The target is a DUF6908 domain-containing protein from Flavobacteriaceae.

Target sequence: MKILNKTATNIFLRLVALAKENNGYVKLDNKKGVMPLIVEKVEQIEDYEIYSLAHYGTQNGDLMADPEMCFLLAQNDKDTIVMPYSFRNDYMGIDQIDLFIENGKIKGIRHKAVTKNVAFANTWLKNIQNQQLI

Starting minibinder: RRYRYTLEIDTDDPALAGAKALLRQIVDLLSDVEPEGPSDDEFKAIIEDFVDEVADRLGLSGLVRLTIEVV

This is the structural model for those sequences.
Amino acid sequence: MKILNKTATNIFLRLVALAKENNGYVKLDNKKGVMPLIVEKVEQIEDYEIYSLAHYGTQNGDLMADPEMCFLLAQNDKDTIVMPYSFRNDYMGIDQIDLFIENGKIKGIRHKAVTKNVAFANTWLKNIQNQQLI
Amino acid sequence: RRYRYTLEIDTDDPALAGAKALLRQIVDLLSDVEPEGPSDDEFKAIIEDFVDEVADRLGLSGLVRLTIEVV
């Protein structure tokens, strides 16, 4: 399990703020020639929130994640911790979940995929900042 | 629930009260985990490394002791 670096965390919080301003769901489509980004609040649990970030394509009228990631957000007035815990790509047939959450509790944890998810997420969030001019 | 977590944070600095509370919340989220795949030693190492990383982010580096016991 790993947390986002500071740069990626700050970008993520800007995306979260946009989603909150739009009732928990926003589509960013701010630059020609780049994929739109969907930011969605997935769950509110007592002491943390879950958000998803996704790029979608279309195949035969079906939305295809390319990719989708879920993030656990824990914060207070001064500090923020963000942990990516899933990765999905429908074109590649990948659907990895590192934290299994049920009834607001973390029920299970997978070891090997966690490190790879955070490295991708740190890079992806920097790319999103450039793509969506945020 | 397979593990008992004991978290000690060696500071009384009121400027860190929020950081201490957030670290305790995060460790509490892990207290009900039933790991799938890793051995007990691998799981402890994963959690210890994670808590150290979070503590460093929160300005608590060198102030945190986490004990994980198999129950």
């Amino acid at each position: 399990m790993k947390i986002l670096n500071k740069t990626a965390t700050n970008i993520f919080l800007r995306l979260v703020a946009l989603a909150k301003e739009n009732n928990g769901y926003v589509k960013l489509d701010n630059k020609k020639g780049v994929m739109p980004l969907i930011v969605e609040k997935v769950e509110q649990i007592e002491d943390y929130e879950i958000y998803s970030l996704a790029h979608y394509g279309t195949q035969n009228g079906d939305l295809m994640a390319d990719p989708e990631m879920c993030f656990l957000l824990a914060q207070n007035d001064k500090d923020t911790i963000v942990m990516p815990y899933s990765f999905r790509n429908d074109y590649m047939g990948i659907d990895q979940i590192d934290l299994f959450i049920e009834n607001g509790k973390i029920k299970g944890i997978r070891h090997k995929a966690v490190t790879k998810n955070v490295a991708f997420a740190n890079t992806w969030l920097k790319n999103i900042q450039n793509q969506q001019l945020i | 629930r397979r593990y008992r977590y004991t978290l000690e944070i060696d500071t009384d600095d009121p400027a860190l009260a929020g950081a201490k509370a957030l670290l305790r919340q995060i460790v509490d989220l892990l207290s009900d985990v039933e790991p799938e795949g890793p051995s007990d030693d691998e799981f402890k190492a994963i959690i210890e490394d994670f808590v150290d990383e979070v503590a460093d982010r929160l300005g608590l580096s060198g102030l945190v002791r986490l004990t994980i016991e198999v129950v």

Every structure and outcome here comes from computation, not measurement.

Are D10L and A19P together predicted to weaken or strengthen binding? Neither; it holds steady. Binder position 10, in a loop, makes no lasting contact with either side chain. Position 19, in the first helix, only grazes the target's N76 and D79, so the starting sequence remains the working design.

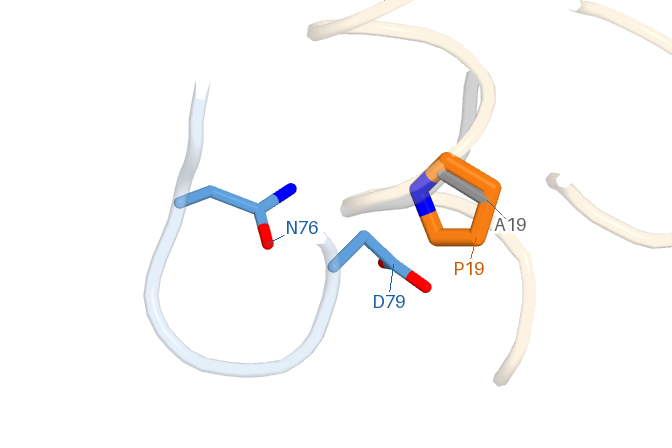
A19P beside target N76 and D79, with the old side chain gray, the new one orange and target residues blue. Dashes in these pictures mark polar contacts in a single prediction; the text goes by what most predictions agree on, which may be fewer bonds.

How does E36S change predicted affinity? It probably raises it. This loop position loses its backbone hydrogen bond to target I109, and serine merely brushes I109 and H111. Binder L29, however, gains packing against target L72 and I106, so the benefit may be indirect. E36S joins the working design.

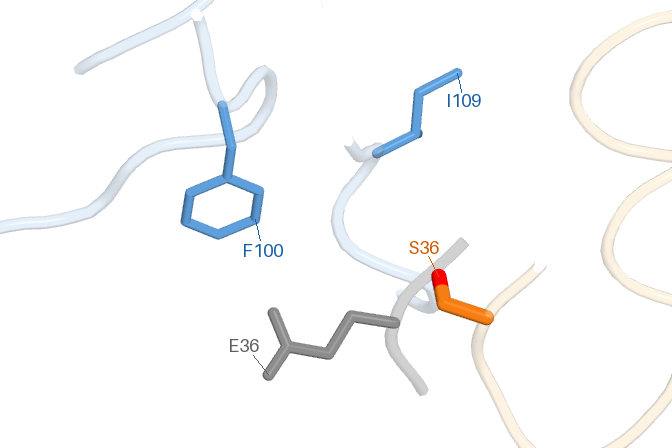
E36S with target F100 and I109.

Are Q25F and L29V expected to increase affinity? No; little change is expected. In the first helix, phenylalanine packs against target D47 and Y48, where glutamine only skimmed D47. The shorter valine keeps target Y48 and I106 but loses L72. Gain and loss may cancel, and neither edit is kept.

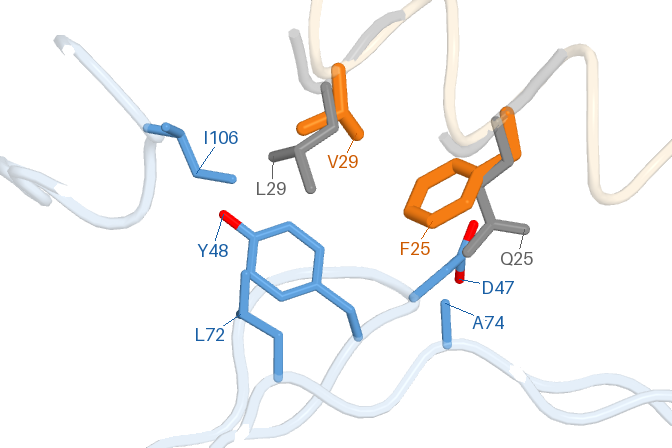
Q25F and L29V with target D47, Y48, L72, A74 and I106.

How do G18L and L29A rate for predicted binding? Very harmful, most likely. Glycine's backbone hydrogen bond to target N76 gives way to leucine packing on A74, Q75, N76 and D79 through I81. Alanine at 29 loses target Y48 and L72, and the binder shifts position. Added bulk at one site, lost bulk at the other, or both could be responsible.

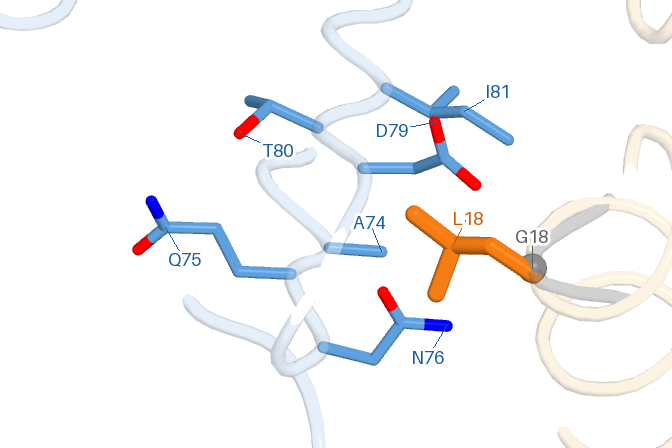
G18L with target A74 to N76 and D79 to I81, the old binder overlaid on the new pose.

Is the candidate with L29I and I47R a stronger predicted binder than the working design? No, weaker. Isoleucine at 29 trades target L72 for M83. Arginine at 47, in the second helix, reaches target H111, where isoleucine had grazed M1 and I109. Binder E34 also loses its backbone bond to target K107, suggesting a disturbed loop, though neither edit can be singled out.

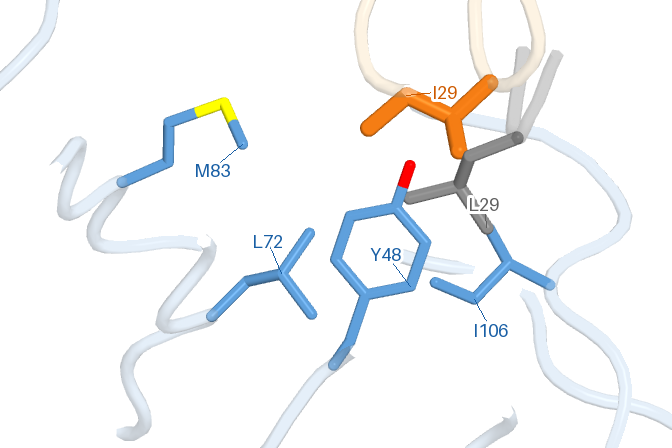
L29I with target Y48, L72, M83 and I106.

Are L22F and P38I predicted to weaken or strengthen binding? Neither. Phenylalanine keeps leucine's contacts with target A74, Q75 and D79 and adds N76 and I81, while isoleucine rests on target H111 as proline did. The binder's loop gains backbone bonds to target I109, but its G18 and I26 lose contacts. This looks like an even trade, and the working design stands.

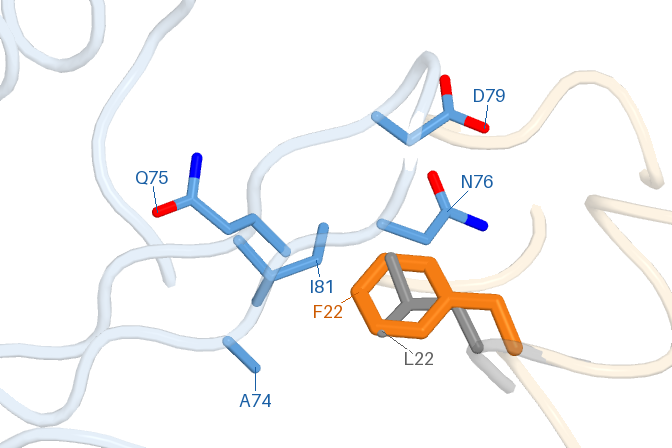
L22F with target A74, Q75, N76, D79 and I81.

How do L22V and L58K change predicted affinity? They probably lower it sharply. The two leucines, one from each helix, covered neighbouring target surface: A74, Q75 and D79 for L22, and D79 and I81 for L58. The candidate has no reliable modelled pose. A charge beside nonpolar I81 could be costly, but the edits are not tested separately.

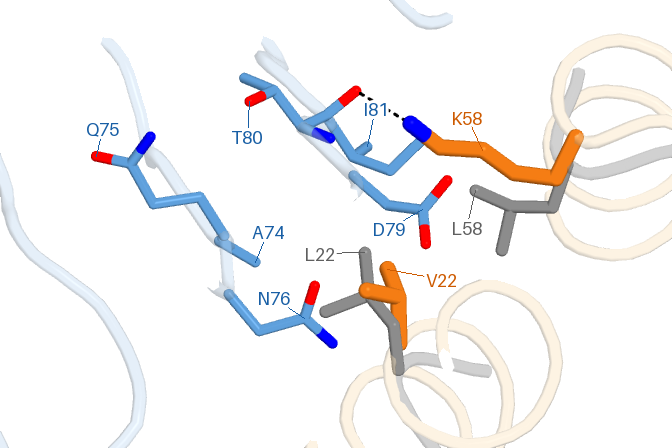
L22V and L58K with target A74 to N76 and D79 to I81.

Are D28R and D32A expected to increase affinity? Yes, an increase is expected. Aspartate 32, at the end of the first helix, hardly met target I106. Alanine packs on I106, K107 and I109 and forms a backbone bond with I109, perhaps because a small, uncharged residue can sit closer. Position 28 goes from no stable contact to grazing target D47, now with the opposite charge. Both edits are carried forward.

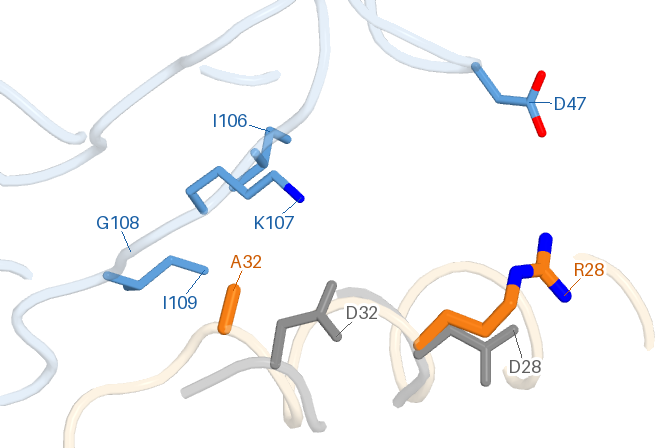
D28R and D32A with target D47 and I106 to I109, the old binder overlaid on the new pose.

How does S36R rate for predicted binding? Harmful, most likely. In the working design, serine now hydrogen-bonds to target H111, whereas arginine only brushes I109. Binder A32 also loses its backbone bond to I109 and its packing on I106 and K107. A positive charge may be unwelcome near the target's R110 and K112.

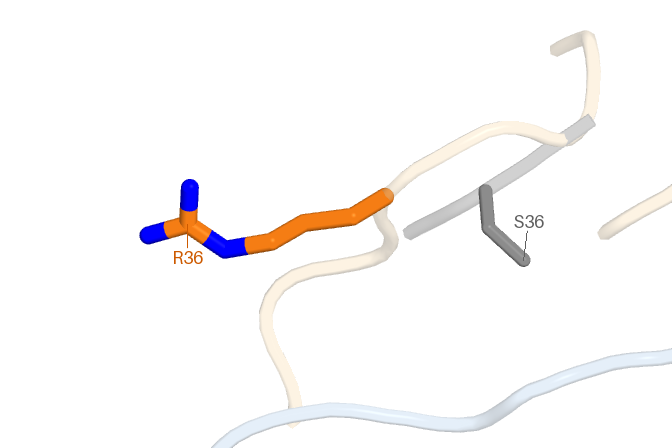
S36R, with the old binder overlaid on the new pose and no target residue near enough to draw.

Is the candidate with E34D and S36D a stronger predicted binder? No, about equivalent. Position 34 keeps its bond to target I109, which uses the backbone and so need not depend on side-chain length. Aspartate 36 gives up the hydrogen bond to target H111 and only skirts H111 and K112. Neither edit is adopted.

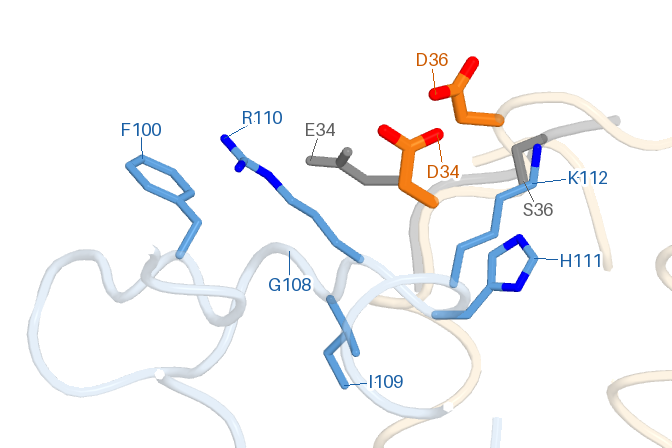
E34D and S36D with target F100 and G108 to K112.

Are F50G and E53W predicted to weaken or strengthen binding? They weaken it greatly. From the second helix, F50 covered target M1, K2, I3 and M83, while E53 lay against K2 and I3 and bonded to the I3 backbone. No trustworthy pose emerges. Glycine removes a large nonpolar surface and tends to destabilize helices, and tryptophan cannot replace an acid's chemistry, so either could contribute.

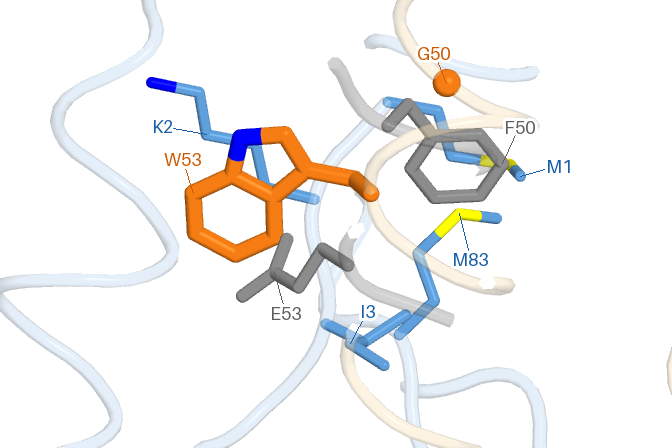
F50G and E53W with target M1, K2, I3 and M83.

How does G18Q change predicted affinity? It probably leaves it unchanged. The backbone bond to target N76 survives, and the new side chain adds no contact. Glycine is apparently not essential here, but it stays in the working design.

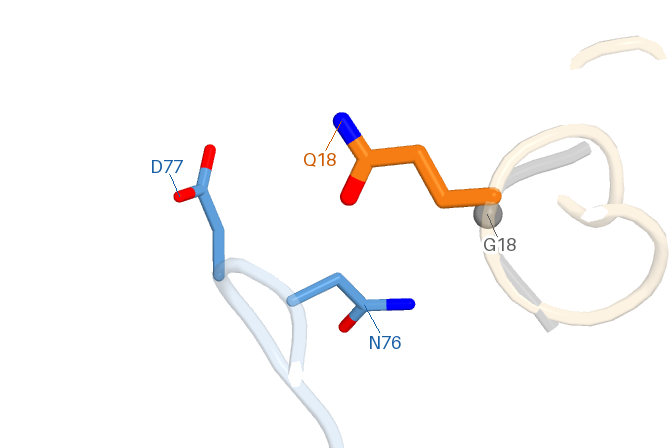
G18Q with target N76 and D77.

Are Q25K and I26R expected to increase affinity? No; a large decrease is expected. Binder Q25 packed against and hydrogen-bonded with target D47 and Y48, and I26 rested on target I81. The candidate cannot be placed with confidence. Burying arginine against a nonpolar residue is a plausible problem, though the lysine may share the blame.

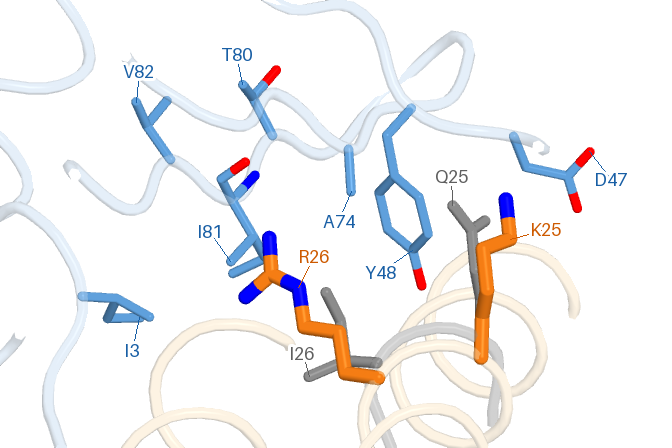
Q25K and I26R overlaid on the earlier pose, with target I3, D47, Y48, A74 and T80 to V82.

How does L22A rate for predicted binding? Very harmful, most likely. Leucine's packing on target A74, Q75 and D79 shrinks to a glancing contact with N76. Binder E53 also loses its bond to the target's I3 backbone. As a lone edit, this suggests that position 22 needs more than a methyl group to seat the helix.

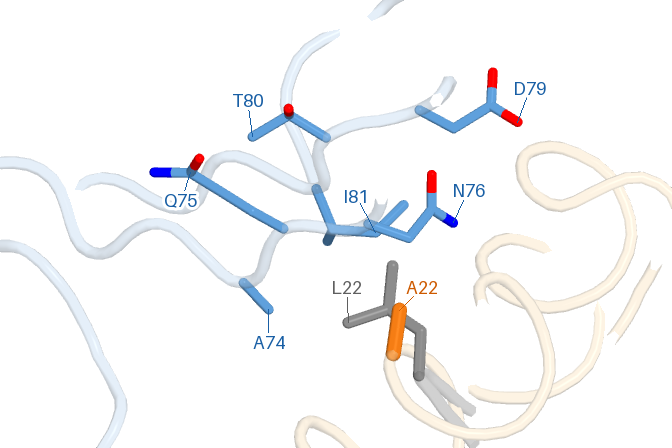
L22A with target A74 to N76 and D79 to I81.

Is the candidate with S36E and P38E a stronger predicted binder? Yes, stronger. Serine's bond to target H111 becomes glutamate packing along R110, H111 and K112, with hydrogen bonds to the backbone of the last two. Proline 38 had no lasting contact, but glutamate bonds to H111 and forms a salt bridge with K112. Both edits are kept. Serine beat glutamate at 36 earlier, so its value seems to depend on the surrounding residues.

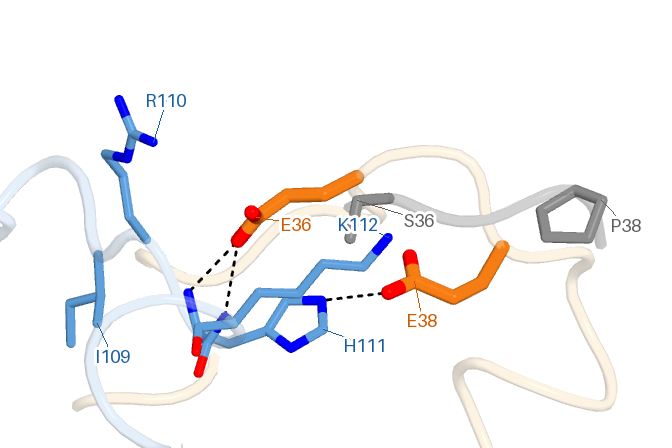
S36E and P38E with target I109 to K112.

Are Q25E and E36R predicted to weaken or strengthen binding? They weaken it. Glutamate 25 loses glutamine's hydrogen bonds and sits near the negative target D47, while binder R28 loses its salt bridge to that residue. Arginine 36 sits near the positive target R110 and keeps only a backbone bond to K112. Repulsion at either site could explain the drop.

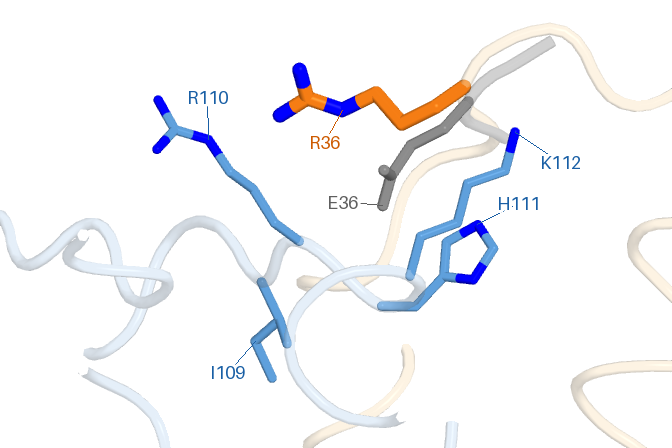
E36R with target I109 to K112.

How do L22T and E38Q change predicted affinity? They probably leave it about the same. Threonine keeps target A74 and loses Q75, D79 and I81, but adds a hydrogen bond to N76 that may compensate. Glutamine 38 keeps the bond to target H111 without the K112 salt bridge, so that charge pair appears dispensable. The working design stays as it is.

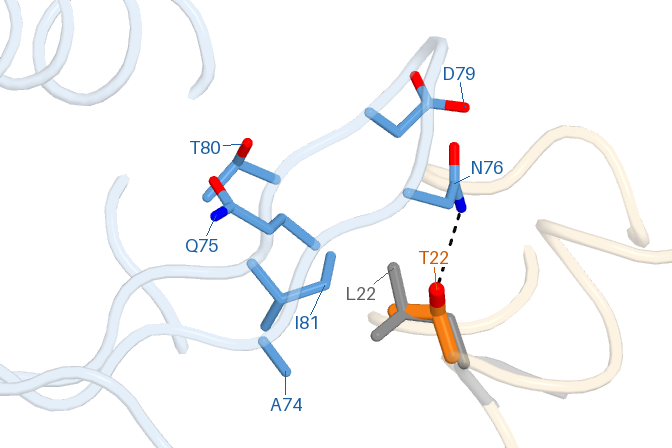
L22T with target A74 to N76 and D79 to I81.

Is L58F expected to increase affinity? No; no change is expected. Phenylalanine packs on target D79 and I81 just as leucine does, and binder Q25 loses its contacts with target D47. The larger ring finds no new partner and is not kept.

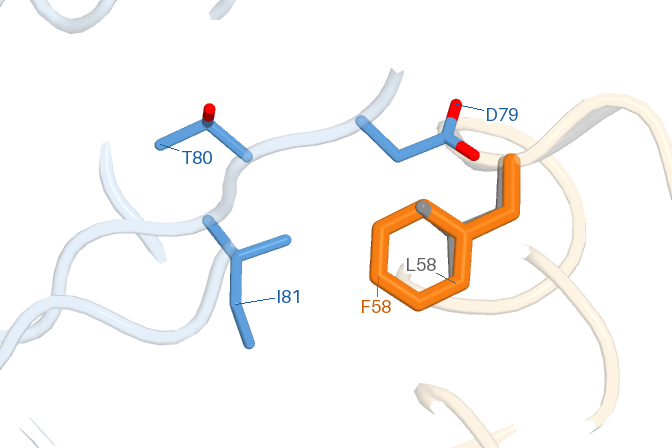
L58F with target D79, T80 and I81.

The best design is therefore the one reached with S36E and P38E, and it is predicted to bind far better than the start, with a confidently modelled interface. Since position 36 has returned to glutamate, its net edits are D28R, D32A and P38E.

Final sequence: RRYRYTLEIDTDDPALAGAKALLRQIVRLLSAVEPEGESDDEFKAIIEDFVDEVADRLGLSGLVRLTIEVV

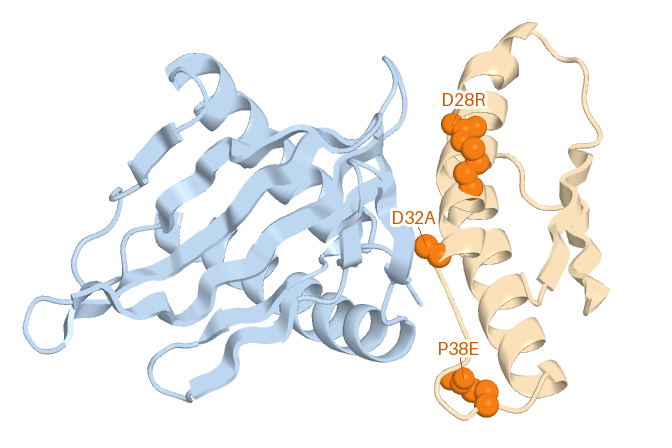
The final complex, with the target pale blue, the binder pale orange and side chains that differ from the start as orange spheres.

For this target, the predictions favor a nonpolar core spread over both binder helices. L22, I26, V54 and L58 cover the surface around target A74, D79 and I81, L29 meets Y48, and F50 lies over M1 to I3, flanked by polar bonds from binder E53 and R57. Phenylalanine is tolerated at 22 and 58, and threonine at 22 in a candidate where it gains a hydrogen bond.

Around that core, they favor a small residue at 32, close to the backbone of target I109, and complementary polar groups: Q25 and R28 facing target D47, and glutamates at 36 and 38 facing target R110 to K112, although glutamine also serves at 38. They disfavor alanine at 22 and arginine at 36. Paired edits also counsel against stripping the side chains at 29 or 50, putting positive charges at 26 or 58, and placing an acid at 25.